# An antibody Fv against a Micromonospora B12-binding domain protein

The target was a cobalamin B12-binding domain-containing protein from Micromonospora, possibly a single domain of it. The site spanned an early helix and the C-terminal helix, along with nearby loops and both ends of the chain.

Target sequence: MRVLLVAIDERRDRVALDALAAALAEDGIASLHLGAGLQPATLVDAVGRSRPTVVAVWSHSRHGRGPQILGTLAHVSGCRPTVVIAGKGWPPQTTPTAGMLGPCLGLADTVATVANLI

Starting Fv: VH: QVQLVQSGAEVKKPGASVKVSCKASGYTSTGRDMHWVRQAPGQGLEWMGTISRYNGKANYAQKFQGRVSMTRDTSTSTVYMELSSLRYEDTAVYYCARRGYTRVPGGKEVLISGLAYWGQGTLVTVSS VL: QSVLTQPASVSGSPGQSITISCTGTSSNIGDYDFVSWYQQHPGKAPKLMIYEVSKRASGVSSRFSGSKSGNTASLTISGLQAEDEADYYCFSRAEYLHRVFGGGTKLTVL

Computed backbone of the complex, before any changes:
């Protein structure tokens, strides 16, 4: 699986991921929805097992668990997916670390970035 | 079957601009991401950039940043690459190319990373 | 000079196997399955032979195979034939949204 999708909020960000997955599928890009509320161990296992090229993390709200998910992804050993941060829940001055792109503020920019990375 | 047909050869003077077109046919959907690749005489292939179908934005190789512009016209399934401030070393064949698809079990098509479809090339000669 | 390093030339006799290498970094070869290989005959556009390291493009002979080890991808052509004489390029990601070709390898069939 080349693309994993992670939602921060259980409702709004999951809906955004559904839209993202549908847009990617129209262009022949398969993805695995990991949903929201992931335990760190579950996320690490999913990344380690599928060894994705891209992990897209969608956050609508600045008050979500985005930084915790990024911290978890930064420490997955033996695997270096590019992390795409997406949605309006990331501060504009969020400085991408190595292996990270974004924030992509809308669906079109997110699809374009994910498609280019695979 | 996908076909990419490019505009004809051009001769330009140093300092001028050139705009090469690439028209796609054989898809039911219009506009897919398009890559531009050039090859100077006797030299290797050089990636110039990509324009996205989703947002119309391009990503340019650093070497060409500031001199290259890629645009699209979805109504005609045509993509354009414009290179400005031409130099003698810009003499090359310019190709448009698109990523391919493969069929997986279950009959679905999956986008591949490889450039499966290539235009015929457009020779641009920069000469005084 | 390309981030992806290929030998300038390789030669072989009909019926032999030859291998063309493409060496890069963990970010463009080692950590990702991006590498594709292109064959180009004089005066023609490149033709996709191998994508995602080891997958053959549609209509490509099983004599062509791809692999990687560490930061080096390899194209192997078995049962070498005269029509295999061409230039061969590897292609992969450079950084994030950028791409890069290797410098190319001229294959001569003696």
């Amino acid at each position: 699986m080349r693309v994993l999708l992670v939602a921060i909020d259980e409702r709004r960000d999951r809906v955004a991921l559904d839209a993202l997955a549908a847009a990617l599928a129209e262009d022949g890009i398969a993805s695995l929805h990991l949903g929201a509320g992931l335990q760190p161990a579950t996320l690490v296992d999913a990344v380690g097992r599928s060894r994705p090229t891209v992990v897209a993390v969608w956050s609508h709200s600045r008050h979500g668990r985005g930084p915790q998910i990024l911290g978890t992804l930064a420490h997955v050993s033996g695997c270096r997916p590019t992390v795409v941060i997406a949605g309006k829940g990331w501060p504009p001055q969020t400085t991408p670390t190595a292996g990270m792109l974004g924030p992509c503020l809308g669906l079109a920019d997110t699809v374009a970035t994910v498609a280019n990375l695979i | 079957q996908v076909q990419l047909v490019q505009s004809g050869a051009e001769v330009k003077k140093p300092g001028a601009s050139v705009k090469v077109s690439c028209k796609a046919s054989g898809y039911t959907s219009t506009g897919r991401d398009m890559h531009w690749v050039r090859q100077a005489p006797g030299q290797g292939l050089e990636w110039m950039g990509t324009i996205s179908r989703y947002n119309g934005k391009a990503n340019y190789a650093q070497k060409f940043q500031g001199r290259v512009s890629m645009t699209r016209d979805t109504s005609t399934s045509t993509v354009y690459m414009e290179l400005s401030s031409l130099r003698y070393e810009d003499t090359a064949v310019y190709y448009c190319a698109r990523r391919g698809y493969t069929r997986v079990p279950g009959g679905k098509e999956v986008l591949i990373s490889g450039l499966a479809y290539w235009g015929q090339g457009t020779l641009v000669t920069v000469s005084s | 000079q390309s981030v992806l390093t290929q030998p300038a030339s390789v030669s072989g006799s009909p019926g032999q196997s030859i291998t063309i290498s493409c060496t890069g970094t963990s970010s463009n070869i080692g950590d990702y399955d991006f590498v594709s290989w292109y064959q180009q005959h004089p005066g023609k556009a490149p033709k996709l032979m191998i994508y995602e390291v080891s997958k053959r493009a549609s209509g490509v002979s099983s004599r062509f195979s791809g692999s990687k080890s560490g930061n080096t991808a390899s194209l192997t052509i078995s049962g070498l034939q005269a029509e295999d004489e061409a230039d061969y390029y590897c292609f992969s990601r450079a950084e994030y949204l950028h791409r890069v070709f290797g410098g190319g390898t001229k294959l001569t069939v003696l």

All structures and outcomes here were computed, not measured, with each effect judged by comparing predicted interfaces. H: and L: mark the binder's heavy and light chains, numbered sequentially rather than by an antibody scheme; unprefixed residues belong to the target. Each mutant was made from and compared with the current lead, initially the starting Fv.

## CDR-L3 and the target's C-terminal end

The first mutation, L:Tyr96Ile, replaced a CDR-L3 ring that rested against Leu101. The mutant scored level with the current lead and was not kept. Isoleucine also reached Leu101, so that contact did not appear to need an aromatic side chain.

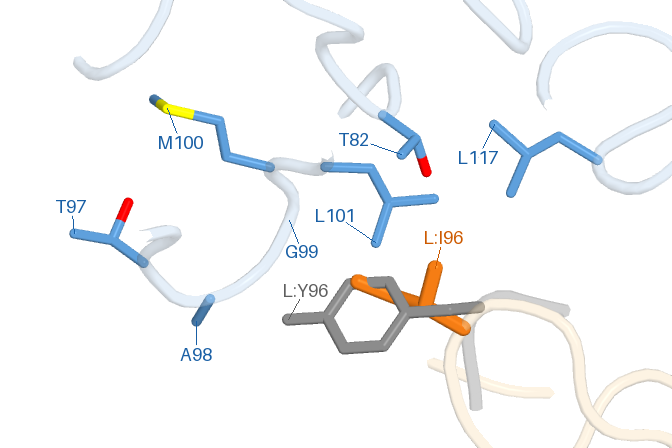
L:Tyr96Ile near Leu101 and Leu117, with the old side chain gray, the new one orange and target residues blue. The close-ups each come from a single predicted structure, whose polar contacts are dashed; only those that persist from model to model count as bonds in the text.

Next, H:Arg99Gly was paired with L:Leu97Ile. The CDR-H3 arginine had hydrogen-bonded to the backbone of Ala115 and Ile118, despite lying near the similarly charged Arg2, while the leucine had nestled against Leu101, Asn116 and Leu117. This mutant was a far poorer predicted binder. It could not be placed reliably on the target, leaving no contacts to interpret. Losing the arginine's hydrogen bonds was a plausible cause, but isoleucine's different branching may also have mattered.

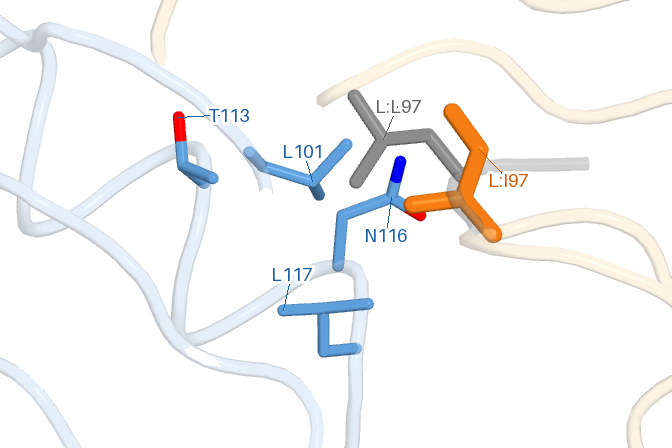
L:Leu97Ile beside Leu101, Thr113, Asn116 and Leu117.

L:Tyr96Ala cut the side chain lying on Leu101 down to a methyl group. The prediction was essentially unchanged. Alanine only grazed Leu101, Asn116 and Leu117, suggesting that the tyrosine's packing had contributed little.

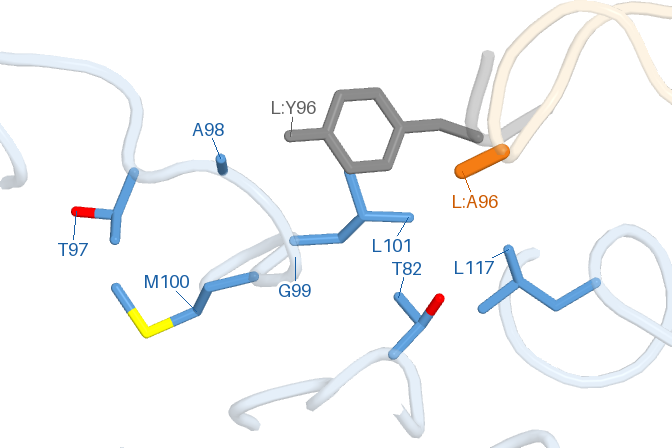
L:Tyr96Ala with Thr82, Leu101 and Leu117.

H:Asn59Gln lengthened a CDR-H2 residue that just brushed Asn116, while L:Tyr96Asp put a charge in place of the ring on Leu101. Together they came out about even with the current lead. The glutamine hydrogen-bonded to Asn116, the aspartate found no lasting partner, and L:Arg93 gained packing on Leu117. Other contacts disappeared, including the L:Glu52 salt bridge to Arg2, so gains and losses may have cancelled.

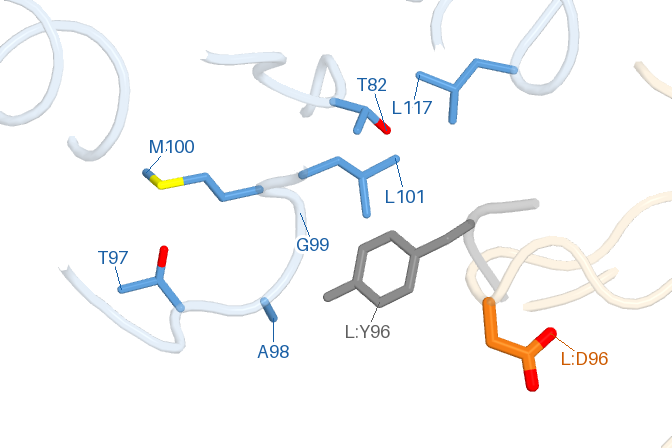
L:Tyr96Asp beside the target stretch from Thr97 to Leu101.

H:Arg99Ile with L:Leu97Asp again changed the arginine bonded to Ala115 and Ile118 and the leucine among Leu101, Asn116 and Leu117. The pair was predicted to destabilize the complex severely. Isoleucine leaned on Ile118 without replacing the hydrogen bonds, and aspartate hardly reached Asn116 and Leu117. A few contacts formed elsewhere, but H:Asn55 lost its hold on Ala108 and Asp109. Both the missing donors and a charge facing hydrophobic leucines could have hurt; neither mutation was tested alone.

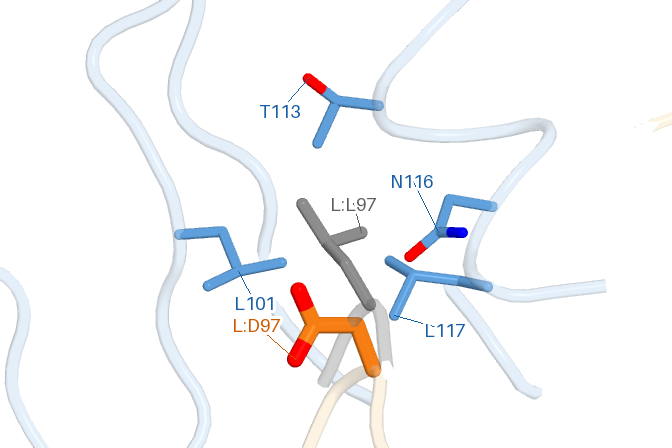
L:Leu97Asp with Leu101, Asn116 and Leu117.

## The loops around Asp27, Arg2 and Asn116

H:Arg32His and L:Tyr32Asp altered the first CDR of each chain. The arginine had formed a salt bridge with Asp27, and the tyrosine had lain against Thr53 while hydrogen-bonding to the Arg80 backbone. The mutant scored below the current lead. Neither replacement held a stable contact, so either loss could have been responsible.

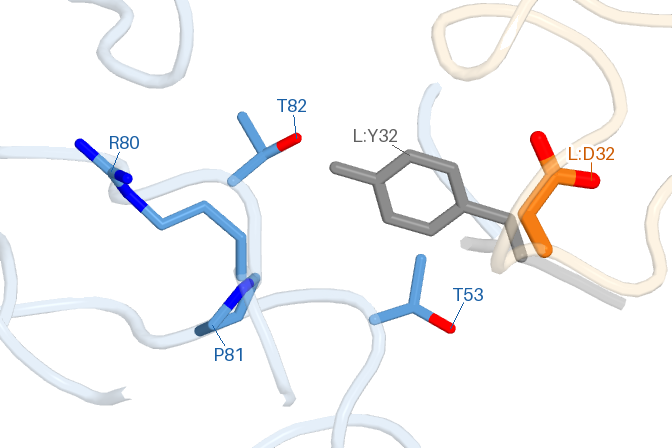
L:Tyr32Asp near Thr53, Arg80, Pro81 and Thr82.

H:Arg53Tyr and H:Val110Thr changed two residues in glancing contact, the first with Asp27 and the second with Arg2 and Gly28. Predicted binding stayed about the same. Tyrosine made no consistent contact and threonine remained as peripheral as valine, so apparently little was gained or lost.

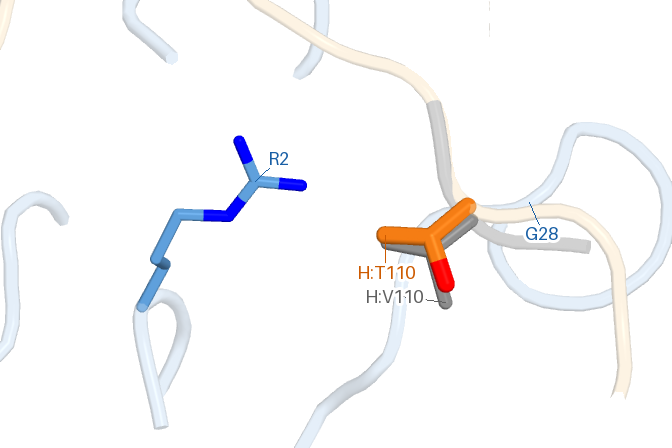
H:Val110Thr with Arg2 and Gly28.

H:Tyr54Val came with L:Arg99Tyr. The CDR-H2 tyrosine had hydrogen-bonded to Asp27 and lain across it, Val111 and Ala112; the CDR-L3 arginine had bonded to both the backbone and side chain of Asn116. This mutant came out far behind in the prediction. Valine touched only Ala108, and the new light-chain tyrosine kept just the backbone bond. Contacts with both helices had thinned, and this pair alone could not show which loss mattered.

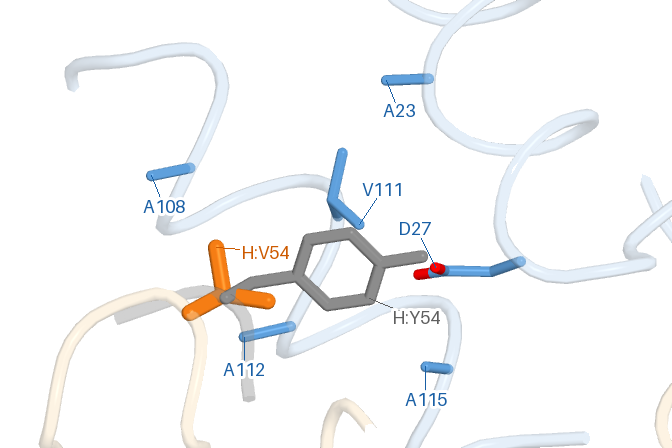
H:Tyr54Val among Asp27, Ala108, Val111 and Ala112.

In CDR-L2, L:Glu52Asp shortened the acid paired with Arg2. The mutant scored on a par with the current lead. The salt bridge survived amid small shifts elsewhere, suggesting that either length of acid could serve.

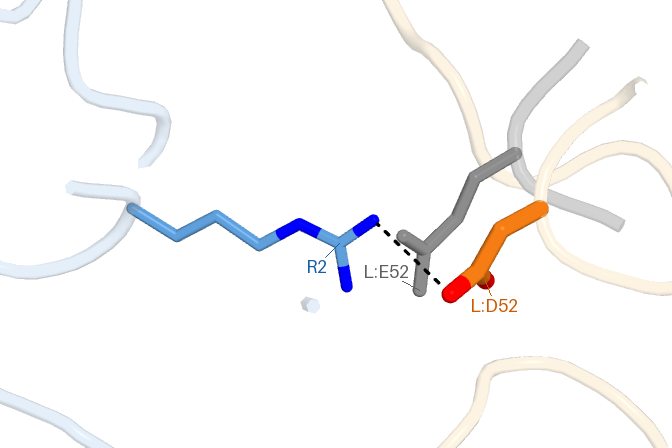
L:Glu52Asp and Arg2.

L:Arg99Tyr was then made alone, replacing the arginine that held Asn116 by backbone and side chain. It was a much poorer predicted binder. Tyrosine kept the backbone bond and pressed against Asn116, but the side-chain bond was gone. Arginine's flexible reach and multiple donors probably suited this spot better than a rigid phenol. This mutation sufficed for a large loss, leaving the cost of H:Tyr54Val unknown.

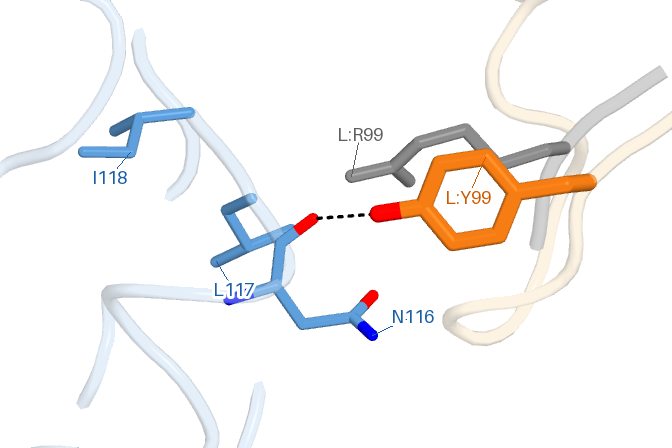
L:Arg99Tyr beside Asn116, Leu117 and Ile118.

## CDR-H2, CDR-L1 and the edge of CDR-H3

H:Tyr54Arg and L:Tyr32Ser replaced the tyrosine on Asp27, Val111 and Ala112 and the one on Thr53 and Arg80. The mutant came out ahead in the prediction and became the current lead, carrying both mutations forward. H:Arg54 formed salt bridges with Glu26 and Asp27, hydrogen-bonded to the Ala23 backbone and still lay against Val111. The serine had no persistent partner, although L:Phe34 and L:Glu52 gained packing on Arg2, as did H:Leu111 on Gly28. A long cation meeting adjacent acids seemed the likeliest explanation, but the two mutations were never separated.

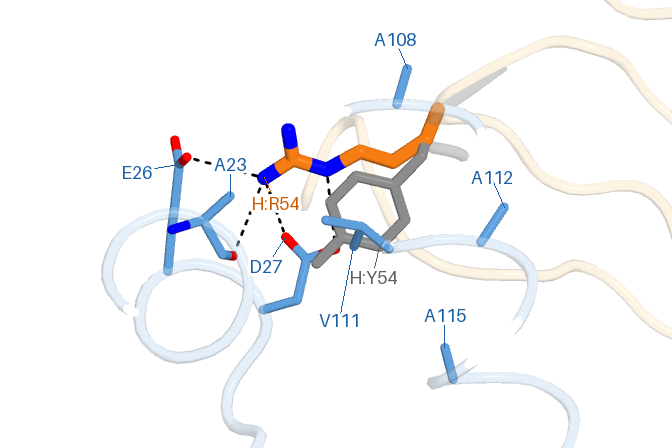
H:Tyr54Arg with Ala23, Glu26, Asp27 and Val111.

L:Phe34Asp removed a CDR-L1 ring that now sat against Arg2, Thr53 and Ile118. It was predicted to destabilize the complex and was dropped. Aspartate formed a salt bridge with Arg2, but L:Glu52 lost its own. The binder seemed merely to have exchanged one ion pair for another while giving up the ring's packing.

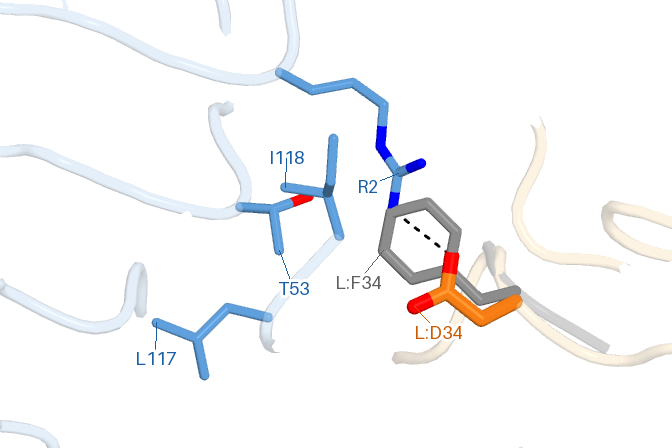
L:Phe34Asp among Arg2, Thr53, Leu117 and Ile118.

H:Glu109Ser took the charge off a CDR-H3 residue that only skimmed Gly28. Predicted binding hardly moved. Serine was just as loosely associated with Gly28, consistent with a position at the fringe of the site.

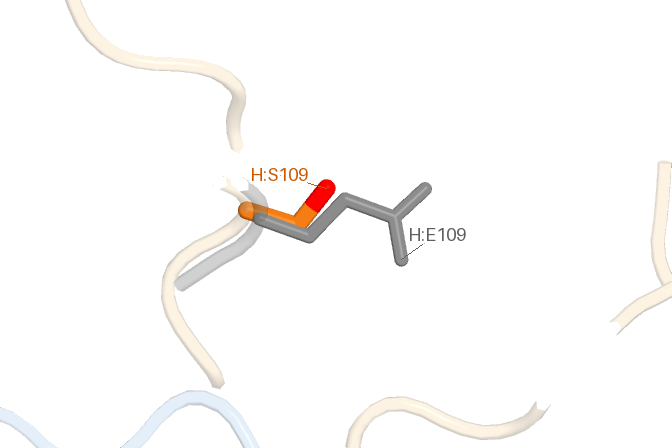
H:Glu109Ser, with no target residue near enough to draw.

H:Arg53His changed a CDR-H2 residue that had no stable target contact in the current lead. The mutant scored above that lead and replaced it. Histidine hydrogen-bonded to Asp27, neighboring H:Arg54 settled against Ala23, and L:Arg99 gained a bond to the Ile118 backbone. The compact ring probably positioned a donor where neither arginine nor the earlier tyrosine had held one, although tyrosine was tested in a different background.

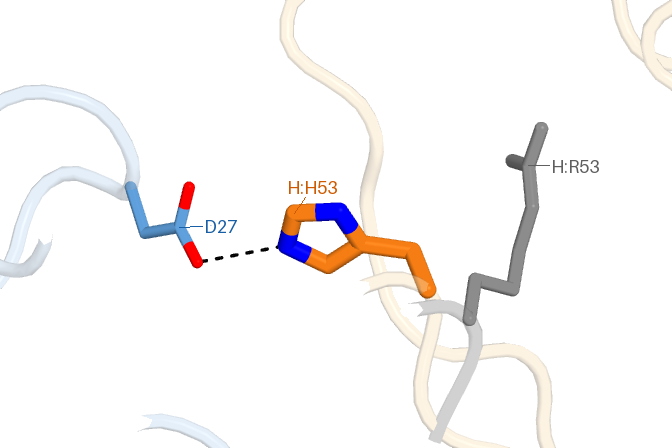
H:Arg53His and Asp27.

H:Glu109Leu put a hydrophobic side chain in place of the glutamate that grazed Gly28. It came out roughly level with the current lead and was not kept. Leucine made the same marginal contact, apparently finding no surface to bury itself against.

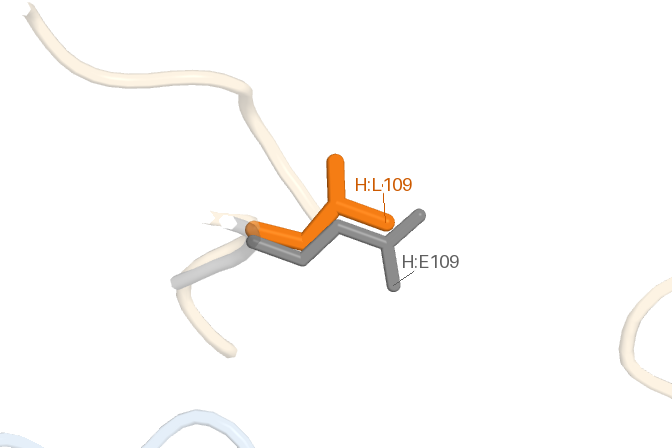
H:Glu109Leu, with no target residue within drawing range.

## The whole interface

The best design carried H:Arg53His, H:Tyr54Arg and L:Tyr32Ser. It was a better predicted binder than the starting Fv, with a confidently modelled interface.

Final Fv: VH: QVQLVQSGAEVKKPGASVKVSCKASGYTSTGRDMHWVRQAPGQGLEWMGTISHRNGKANYAQKFQGRVSMTRDTSTSTVYMELSSLRYEDTAVYYCARRGYTRVPGGKEVLISGLAYWGQGTLVTVSS VL: QSVLTQPASVSGSPGQSITISCTGTSSNIGDSDFVSWYQQHPGKAPKLMIYEVSKRASGVSSRFSGSKSGNTASLTISGLQAEDEADYYCFSRAEYLHRVFGGGTKLTVL

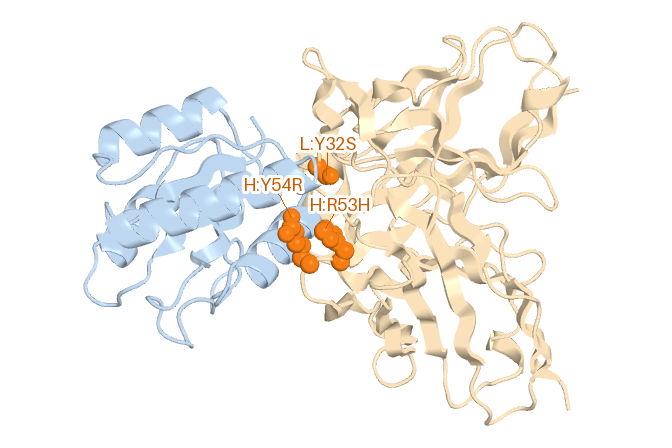
The final complex, with the target pale blue, the binder pale orange and the mutated side chains as orange spheres.

Facing the target's acidic patch, the predictions favored donors and positive charge in CDR-H2: H:His53 at Asp27, H:Arg54 across Glu26 and Asp27, and the unvaried H:Asn55 and H:Lys57 at Asp109. At the C-terminal end they favored arginine hydrogen bonds from L:Arg99 and probably H:Arg99. Hydrophobic packing came from L:Phe34 and L:Leu97, though the latter was only ever changed together with H:Arg99. Either acid at light-chain position 52 paired with Arg2, and the untested H:Leu111 lay along Gly28 and Ile29.

L:Tyr96 and H:Glu109 tolerated varied replacements without predicted gain. The predictions argued against tyrosine in place of L:Arg99, against trading the L:Phe34 ring for an acid and, less certainly, against removing the donors of H:Arg99 or putting a charge in place of L:Leu97.